# Sequence changes in a minibinder for a Eubacteriales oxidoreductase

Target, a short chain dehydrogenase/reductase family oxidoreductase from Eubacteriales: MKYLVNAAGFGKIGPVGSIASGDETGMVRVNCEALVAVTHLVLPYMTHNSRILMFASAASFLPQPDFAVYAATKAFVLSYSRALNEELKDRDIAVTAVCPGPVRTEFFDIAETTGQIPLYKMLVMANPRHVVRKAIKDSIVKRDISVYGLTMKAFHLLTKVVPHRLLLYVMRKF

Starting minibinder, 66 residues: DEYEYAELFYEELKEMEDAKLVKEIIVDGEPALRILRNPKGDIPFITYTIKKGSPFIPDEDDLDLN

A model of the two together, with the target as the first chain:
């Protein structure tokens, strides 16, 4: 086994409690439970110089009001991916968390759910094909996190050095 | 949704290696699991998707891990 790609997932946008209960728990089941289960089952069959790609999100970088469950599931994936990458170094298996920002597909899902897209997300939309190609390149060179585009890389850095309380306060004003 | 990413990964990865589709599982009329192997019988890669709201989580037999 050379590649495992965990790309199953979905998201629903809205305040907790306004989203159907089956969708809230379904995000956890699909985005977290299924990802862990498949990884657990496949891992004994993976050889040296293999790759695992975990589909996370830029939403994992900062808690997201009105995206709480989705962002939390992607934070789960990011943390799991990075921990597993460290564990598998002695087997020469690299694990890469793919962290796309808003893309055309996510834009449609957000618009259908809320009827409104936050302005900053519109400014950073990316082509899904470019995100995938970057992710494969980053996986080949054994990066633990793949972030496409300078804007999303800057956002990632910002969430690492600025207290999240301050960032969340600023985001409330906009 | 993230289903488009799974399709794009499948297309990019199958072009990188000499592989044949060995197994595809359909859940609720849509692909949920794809397994590609090279002609020598090795499994080069597995991609999977789970339809939104589906109870399907692959098991060892579904993944063809023999």
């Amino acid at each position: 086994m050379k590649y495992l790609v965990n790309a199953a997932g979905f998201g629903k946008i809205g305040p907790v409690g306004s989203i159907a209960s089956g969708d809230e728990t379904g995000m956890v089941r699909v985005n977290c439970e299924a990802l862990v289960a498949v990884t657990h089952l496949v891992l004994p069959y993976m050889t040296h110089n293999s790759r695992i790609l975990m589909f996370a999100s830029a939403a994992s970088f900062l808690p997201q009001p009105d995206f709480a469950v989705y962002a939390a599931t992607k934070a789960f994936v990011l943390s799991y991916s990075r921990a597993l990458n460290e564990e598998l170094k002695d087997r020469d298996i690299a694990v890469t968390a793919v962290c796309p920002g808003p893309v055309r597909t996510e834009f449609f899902d957000i618009a259908e759910t809320t009827g409104q897209i936050p302005l900053y997300k519109m400014l950073v939309m990316a082509n899904p094909r470019h995100v995938v190609r970057k992710a494969i390149k980053d996986s080949i060179v054994k990066r633990d996190i793949s972030v496409y585009g300078l804007t999303m890389k800057a956002f990632h850095l910002l969430t690492k050095v600025v207290p999240h309380r301050l960032l969340l306060y600023v985001m409330r004003k906009f | 949704d993230e289903y488009e990413y799974a399709e794009l990964f499948y297309e990019e990865l199958k072009e990188m290696e000499d592989a044949k589709l060995v197994k595809e599982i359909i859940v609720d009329g849509e692909p949920a699991l794809r397994i590609l192997r090279n002609p020598k019988g090795d499994i080069p890669f597995i991609t999977y998707t789970i339809k939104k709201g589906s109870p399907f989580i692959p098991d060892e037999d579904d993944l063809d891990l023999n």

The site included the target's N-terminal strand and two flanking surfaces. Binder helix 1 lay against target Phe55 and the stretch from Pro128 to Ile136, while binder loop residues reached target Val30, Leu41, Val42 and Tyr45.

All structures and outcomes here are predictions from a structural model, unverified by experiment. Each variant was compared with the parent sequence, meaning the best design up to that point.

## F45I

Binder Phe45, in strand 3, only grazed target Tyr3. The variant ranked better and became the parent sequence. Ile45 packed against Tyr3, and binder Tyr48 gained backbone hydrogen bonding with target Val5. A β-branched residue may have helped this strand settle against the target's.

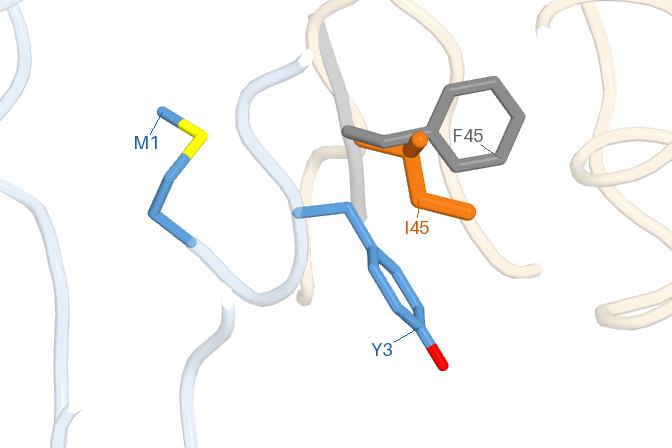
F45I near target Met1 and Tyr3, with the old side chain gray, the new one orange and target residues blue. Each close-up shows one of several predicted models, with close polar atoms joined by dashes; the text counts only contacts that most of the models share.

## E17K + Y48Q + K51L

Binder Glu17 touched target Tyr3, and Lys51 brushed target Val30. Binder Tyr48 paired with the backbone of target Val5 and Ala7 and packed against Ala8, Ala34 and Val38. Predicted affinity was lower. Lys17 kept its contact and Leu51 skimmed target Phe10, but Gln48 lost the pairing and packing. That loss was a plausible cause, though it was not isolated.

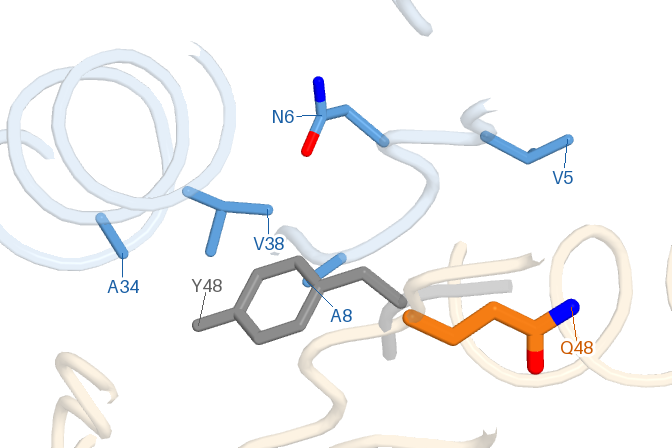
Y48Q with target Val5, Ala8, Ala34 and Val38.

## Y5V

Binder Tyr5, in helix 1, lay against target Phe55, Pro100, Pro128 and Val131. Computed binding went down. Val5 reached only Phe55, probably being too short for this hydrophobic patch, and valine also suits helices poorly.

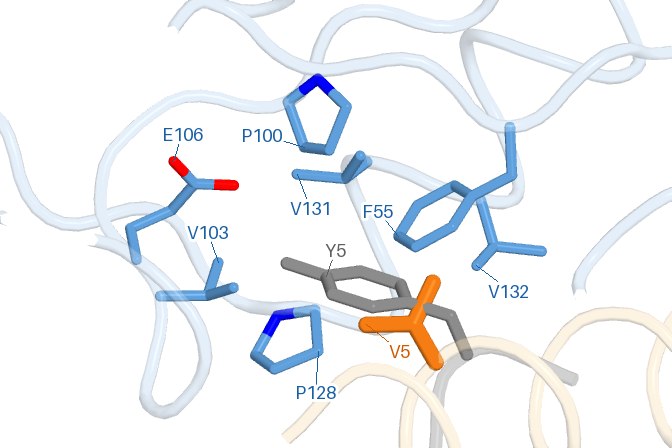
Y5V with target Phe55, Pro100, Pro128 and Val131.

## P44V

Binder Pro44, in strand 3, touched target Met1 and hydrogen-bonded to the backbone of Lys2. This change was predicted to stabilize the complex greatly and was carried forward. Val44 packed against target Tyr3, while binder Ile43 now paired with the backbone of Lys2 and Tyr3. Proline lacks an amide hydrogen and distorts strands, so valine likely allowed more regular pairing.

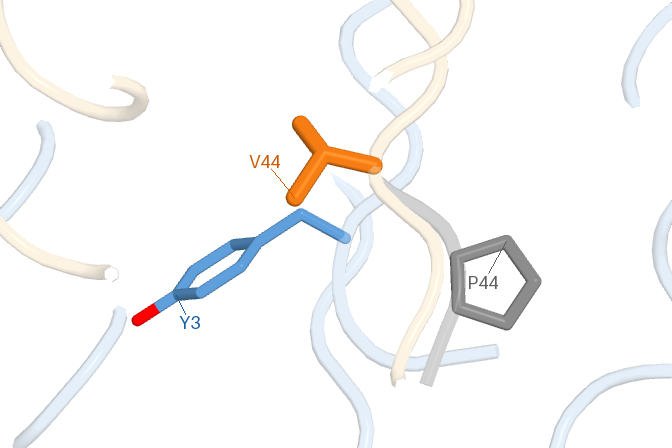
P44V beside target Tyr3, with the old binder laid onto the new pose.

## I43L

Binder Ile43 rested on target Met1 and paired with Lys2 and Tyr3. The variant ranked about the same and was not kept. Leu43 made the same contacts, as might be expected of a similar-sized hydrophobic residue.

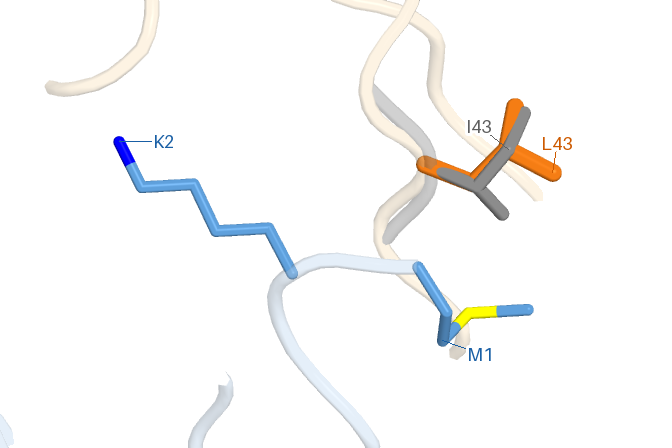
I43L beside target Met1 and Lys2.

## D1W + L8N + E17Y

Binder Asp1 contacted target Thr105, near the like-charged Glu106. Binder Leu8 packed against target Pro128, Arg129 and Val132, and Glu17 touched target Tyr3 and formed a salt bridge with Lys2. Predicted affinity hardly moved, so the parent sequence stayed. Trp1 found target Gly11, Phe67 and Tyr70, Asn8 kept only Val132, and Tyr17 traded the salt bridge for packing on Met1. Gains and losses may have cancelled.

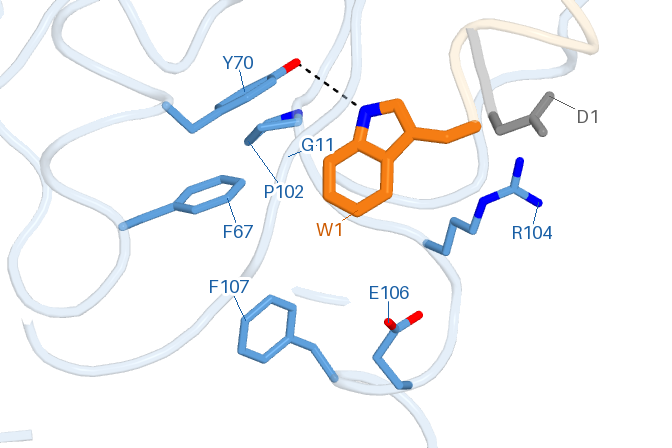
D1W with target Gly11, Phe67, Tyr70 and Glu106.

## N66M

The binder's C-terminal Asn66 made marginal contact with target Tyr45. Computed binding was essentially unchanged, and the change was dropped. Met66 found no stable partner, suggesting that this terminal residue contributed little.

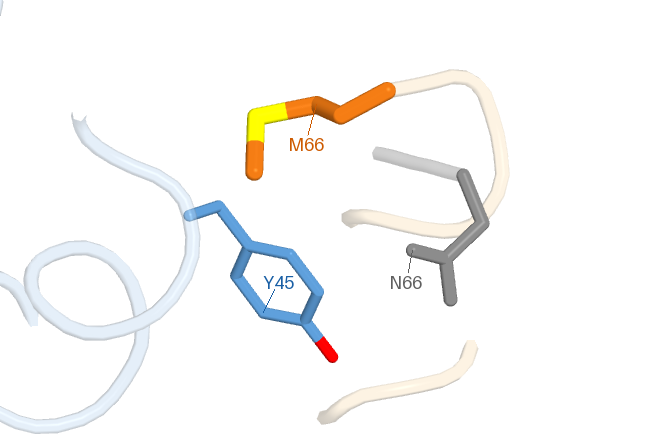
N66M near target Tyr45, with the old binder laid onto the new pose.

## E2T

Binder Glu2 formed a salt bridge with target Lys74, hydrogen-bonded to Tyr70 and the backbone of Gly9 and Phe10, and packed against Gly9 and Phe55. The variant ranked level with the parent sequence, which was retained. Thr2 kept the packing and the Gly9 hydrogen bond. The salt bridge appeared dispensable with a small polar replacement.

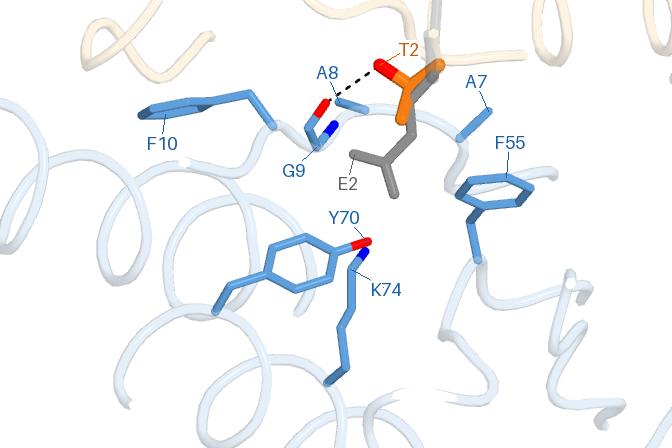
E2T with target Gly9, Phe10, Phe55, Tyr70 and Lys74.

## I45V

Binder Ile45 now packed against target Met1 and Leu4 and paired with the backbone of Tyr3 and Val5. The change was predicted to destabilize the complex. Val45 merely touched Tyr3, and the pairing at this position was gone. The smaller side chain may have anchored the strand less well.

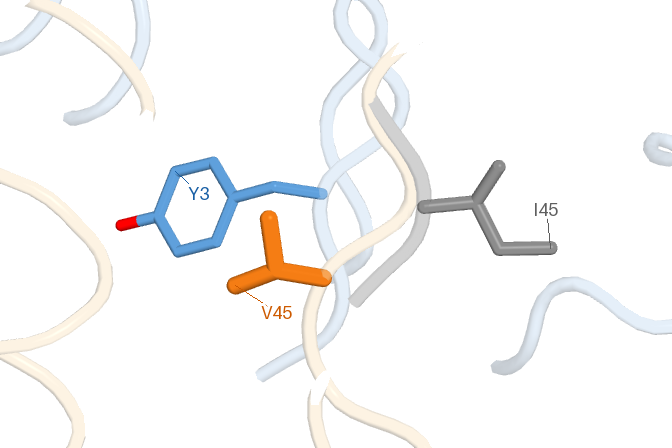
I45V beside target Tyr3, with the old binder laid onto the new pose.

## I43L + I45F + L63I

Binder Ile43 and Ile45 paired with the target strand and covered its Met1, with Ile45 also on Leu4. Binder Leu63 touched target Leu41. Predicted affinity was higher, and all three changes entered the parent sequence.

Leu43 preserved the old contacts, Phe45 extended to target Val42, and Ile63 added target Tyr45. Wider hydrophobic coverage may have helped, though the credit could not be divided from this variant. Phenylalanine had been poorly engaged at position 45 while Pro44 was present, so its fit probably depended on its neighbours.

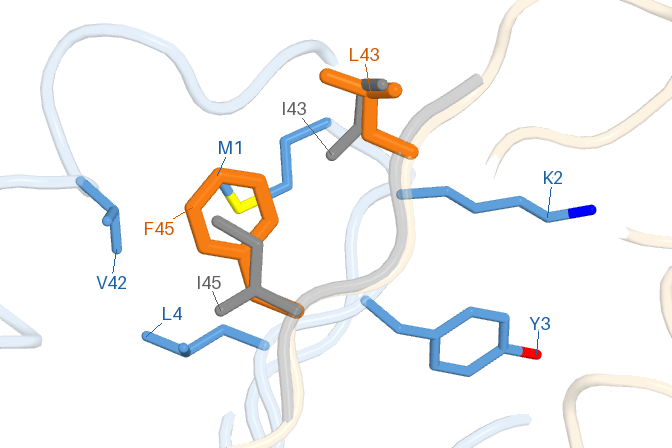
I45F and I43L with target Met1, Lys2, Tyr3, Leu4 and Val42.

## E2L

Binder Glu2 still packed against target Gly9 and Phe55 and formed its salt bridge with Lys74. Computed binding fell sharply. Leu2 kept the packing and made backbone contact with Gly9, but lost the salt bridge. Since threonine had tolerated that loss in an earlier parent sequence, the likelier problem was a bulky nonpolar group beside the target's lysine and backbone polar atoms.

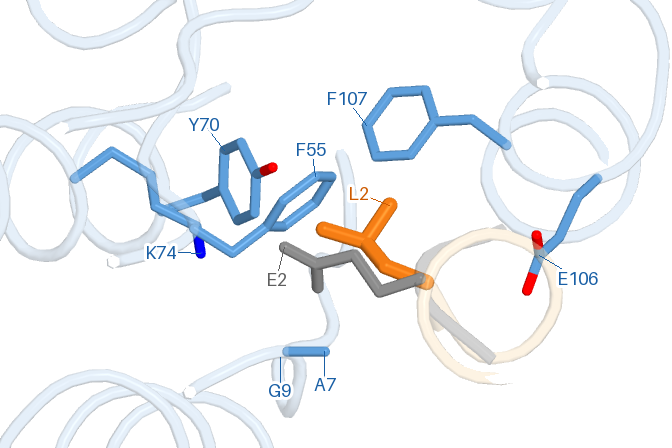
E2L with target Gly9, Phe55, Tyr70 and Lys74.

## Y5R

Binder Tyr5 covered target Phe55, Pro100, Pro128, Val131 and Val132. The ranking was about the same, and tyrosine was kept. Arg5 packed only against Phe55, just as valine had, so contacts did not explain their different outcomes. Arginine's length or better helix propensity may have compensated.

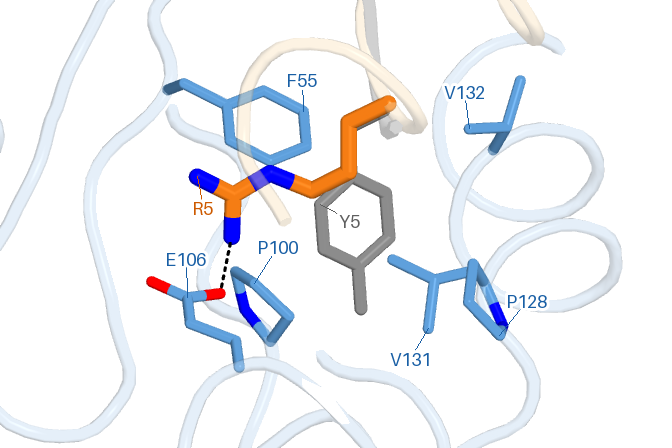
Y5R with target Phe55, Pro100, Pro128, Val131 and Val132.

## L43I

Binder Leu43 lay on target Met1 and paired with Lys2 and Tyr3. The reversion ranked worse. Ile43 packed against Lys2 instead and paired only with Tyr3. The two residues had been interchangeable earlier, so leucine's advantage seemed to depend on context, perhaps on the nearby binder Phe45.

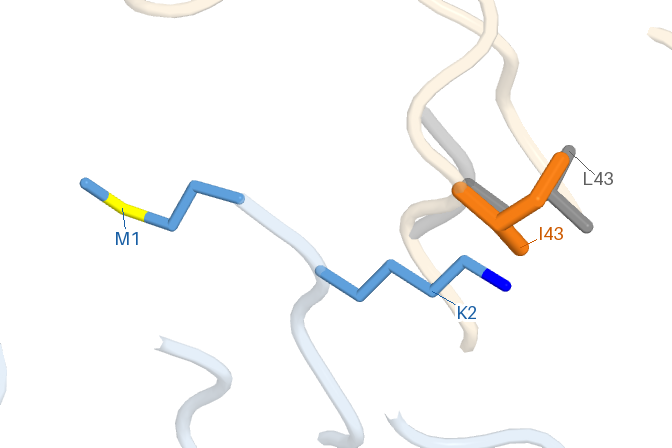
L43I beside target Met1 and Lys2.

## F45N

Binder Phe45 packed against target Met1, Leu4 and Val42 and paired with Tyr3 and Val5. Predicted affinity was lower with asparagine. Asn45 retained the pairing but no longer reached Val42. A small polar amide was probably a poor match for this hydrophobic surface.

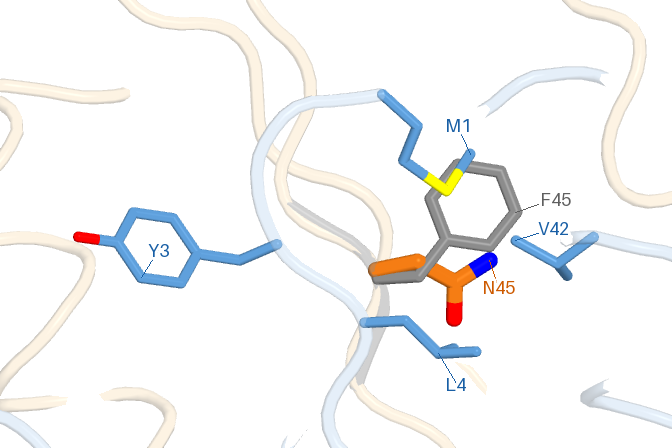
F45N with target Met1, Tyr3, Leu4 and Val42.

## I46N

Binder Ile46, in strand 3, packed against target Val5. Computed binding went down. Asn46 still touched Val5, so the contacts offered no explanation. Asparagine's lower hydrophobicity and weaker strand preference were possible reasons.

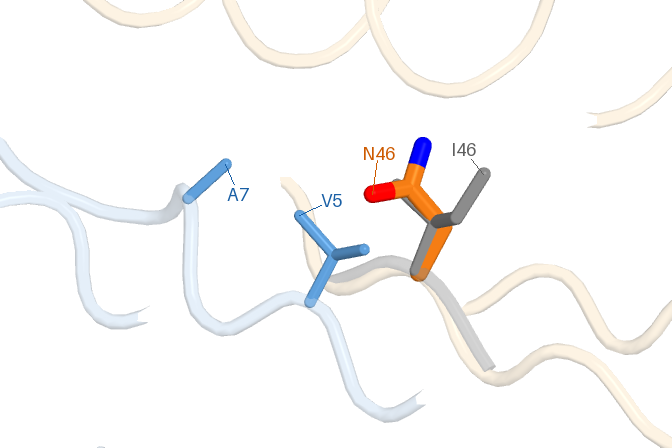
I46N beside target Val5 and Ala7.

## F9Y + M16L + I46T

Binder Phe9 sat among target Val5, Leu53, Val132, Ala135 and Ile136. Binder Met16 touched target Tyr3, Ile136 and Ile140, and Ile46 touched Val5. Together the changes were predicted to destabilize the complex severely.

The pose shifted. Tyr9 moved toward target Phe55, Val103 and Thr105, Leu16 moved toward Arg129 and Arg133, and Thr46 hydrogen-bonded to the backbone of Val5. New hydroxyl groups in a hydrophobic region may have displaced the binder, but no single change could be blamed.

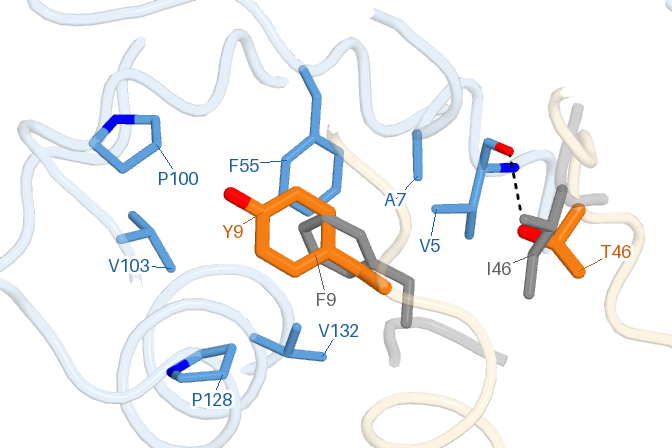
F9Y and I46T with target Val5, Phe55, Val103 and Val132, with the old binder laid onto the new pose.

## D1V + E2W + A6F

Binder Asp1 had no persistent contact, Glu2 engaged target Gly9, Phe55 and Lys74, and Ala6 grazed target Ala7. The variant ranked far worse. Val1 and Phe6 added no new contacts, while Trp2 gave up the glutamate's partners for target Phe10. This fitted a penalty for nonpolar bulk at position 2, although the other changes may have contributed.

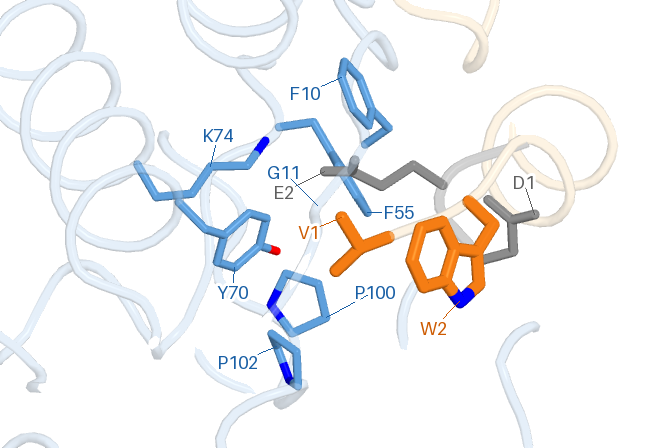
E2W and D1V with target Phe10, Phe55 and Lys74.

## T47D

Binder Thr47 paired with target Val5, made further hydrogen bonds to the backbone of Val5 and Ala7, and packed against Val38. Predicted affinity was much lower. Asp47 made backbone pairing with Val5 and Ala7 but lost the other interactions. Aspartate lacks threonine's hydroxyl donor and methyl group, and its charge was probably costly to bury here.

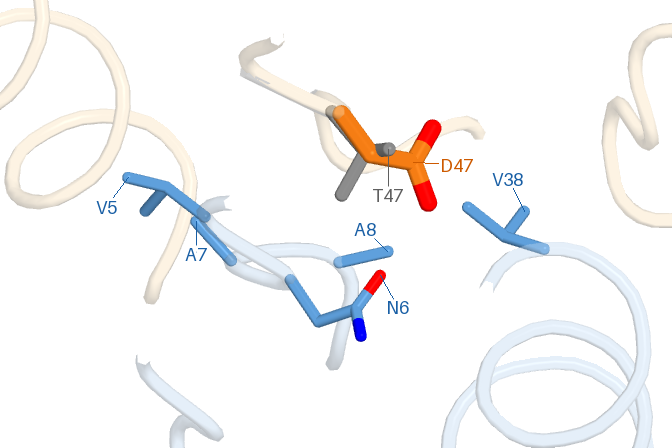
T47D with target Val5, Ala7 and Val38.

## The resulting design

The best design came from I43L + I45F + L63I and ranked far better than the start, with a confidently predicted interface. Because position 45 had returned to phenylalanine, its net changes were I43L + P44V + L63I.

Final sequence: DEYEYAELFYEELKEMEDAKLVKEIIVDGEPALRILRNPKGDLVFITYTIKKGSPFIPDEDDIDLN

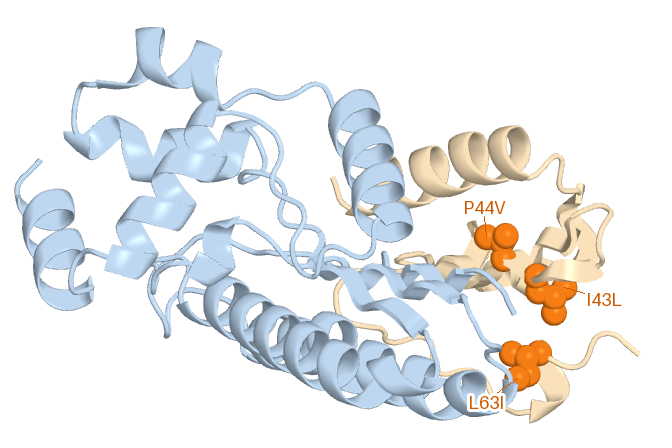
The final complex, with the target pale blue, the binder pale orange and side chains that differ from the start as orange spheres.

## What the predictions favor

The predictions favored a regular binder strand, positions 43 to 47, paired with the target's N-terminal strand. Valine in place of proline at 44 gave the largest single gain. Position 45 needed a sizeable hydrophobic residue against target Met1 and Leu4, with isoleucine beating valine and phenylalanine beating asparagine. Leucine at 43 was preferred in the final background, as were isoleucine at 46 against target Val5 and threonine at 47 beside target Val38.

In helix 1, binder position 2 favored a polar side chain, glutamate or threonine, near target Gly9 and Lys74. Position 5 accepted tyrosine or arginine against target Phe55. Binder Phe9 and Met16 covered the hydrophobic surface around target Ile136, and Ile63 covered target Leu41 and Tyr45, though none was tested alone.

The changes to avoid, by these predictions, were proline at binder position 44, asparagine at 45 or 46, aspartate at 47, valine at 5 or 45, and bulky nonpolar residues at 2.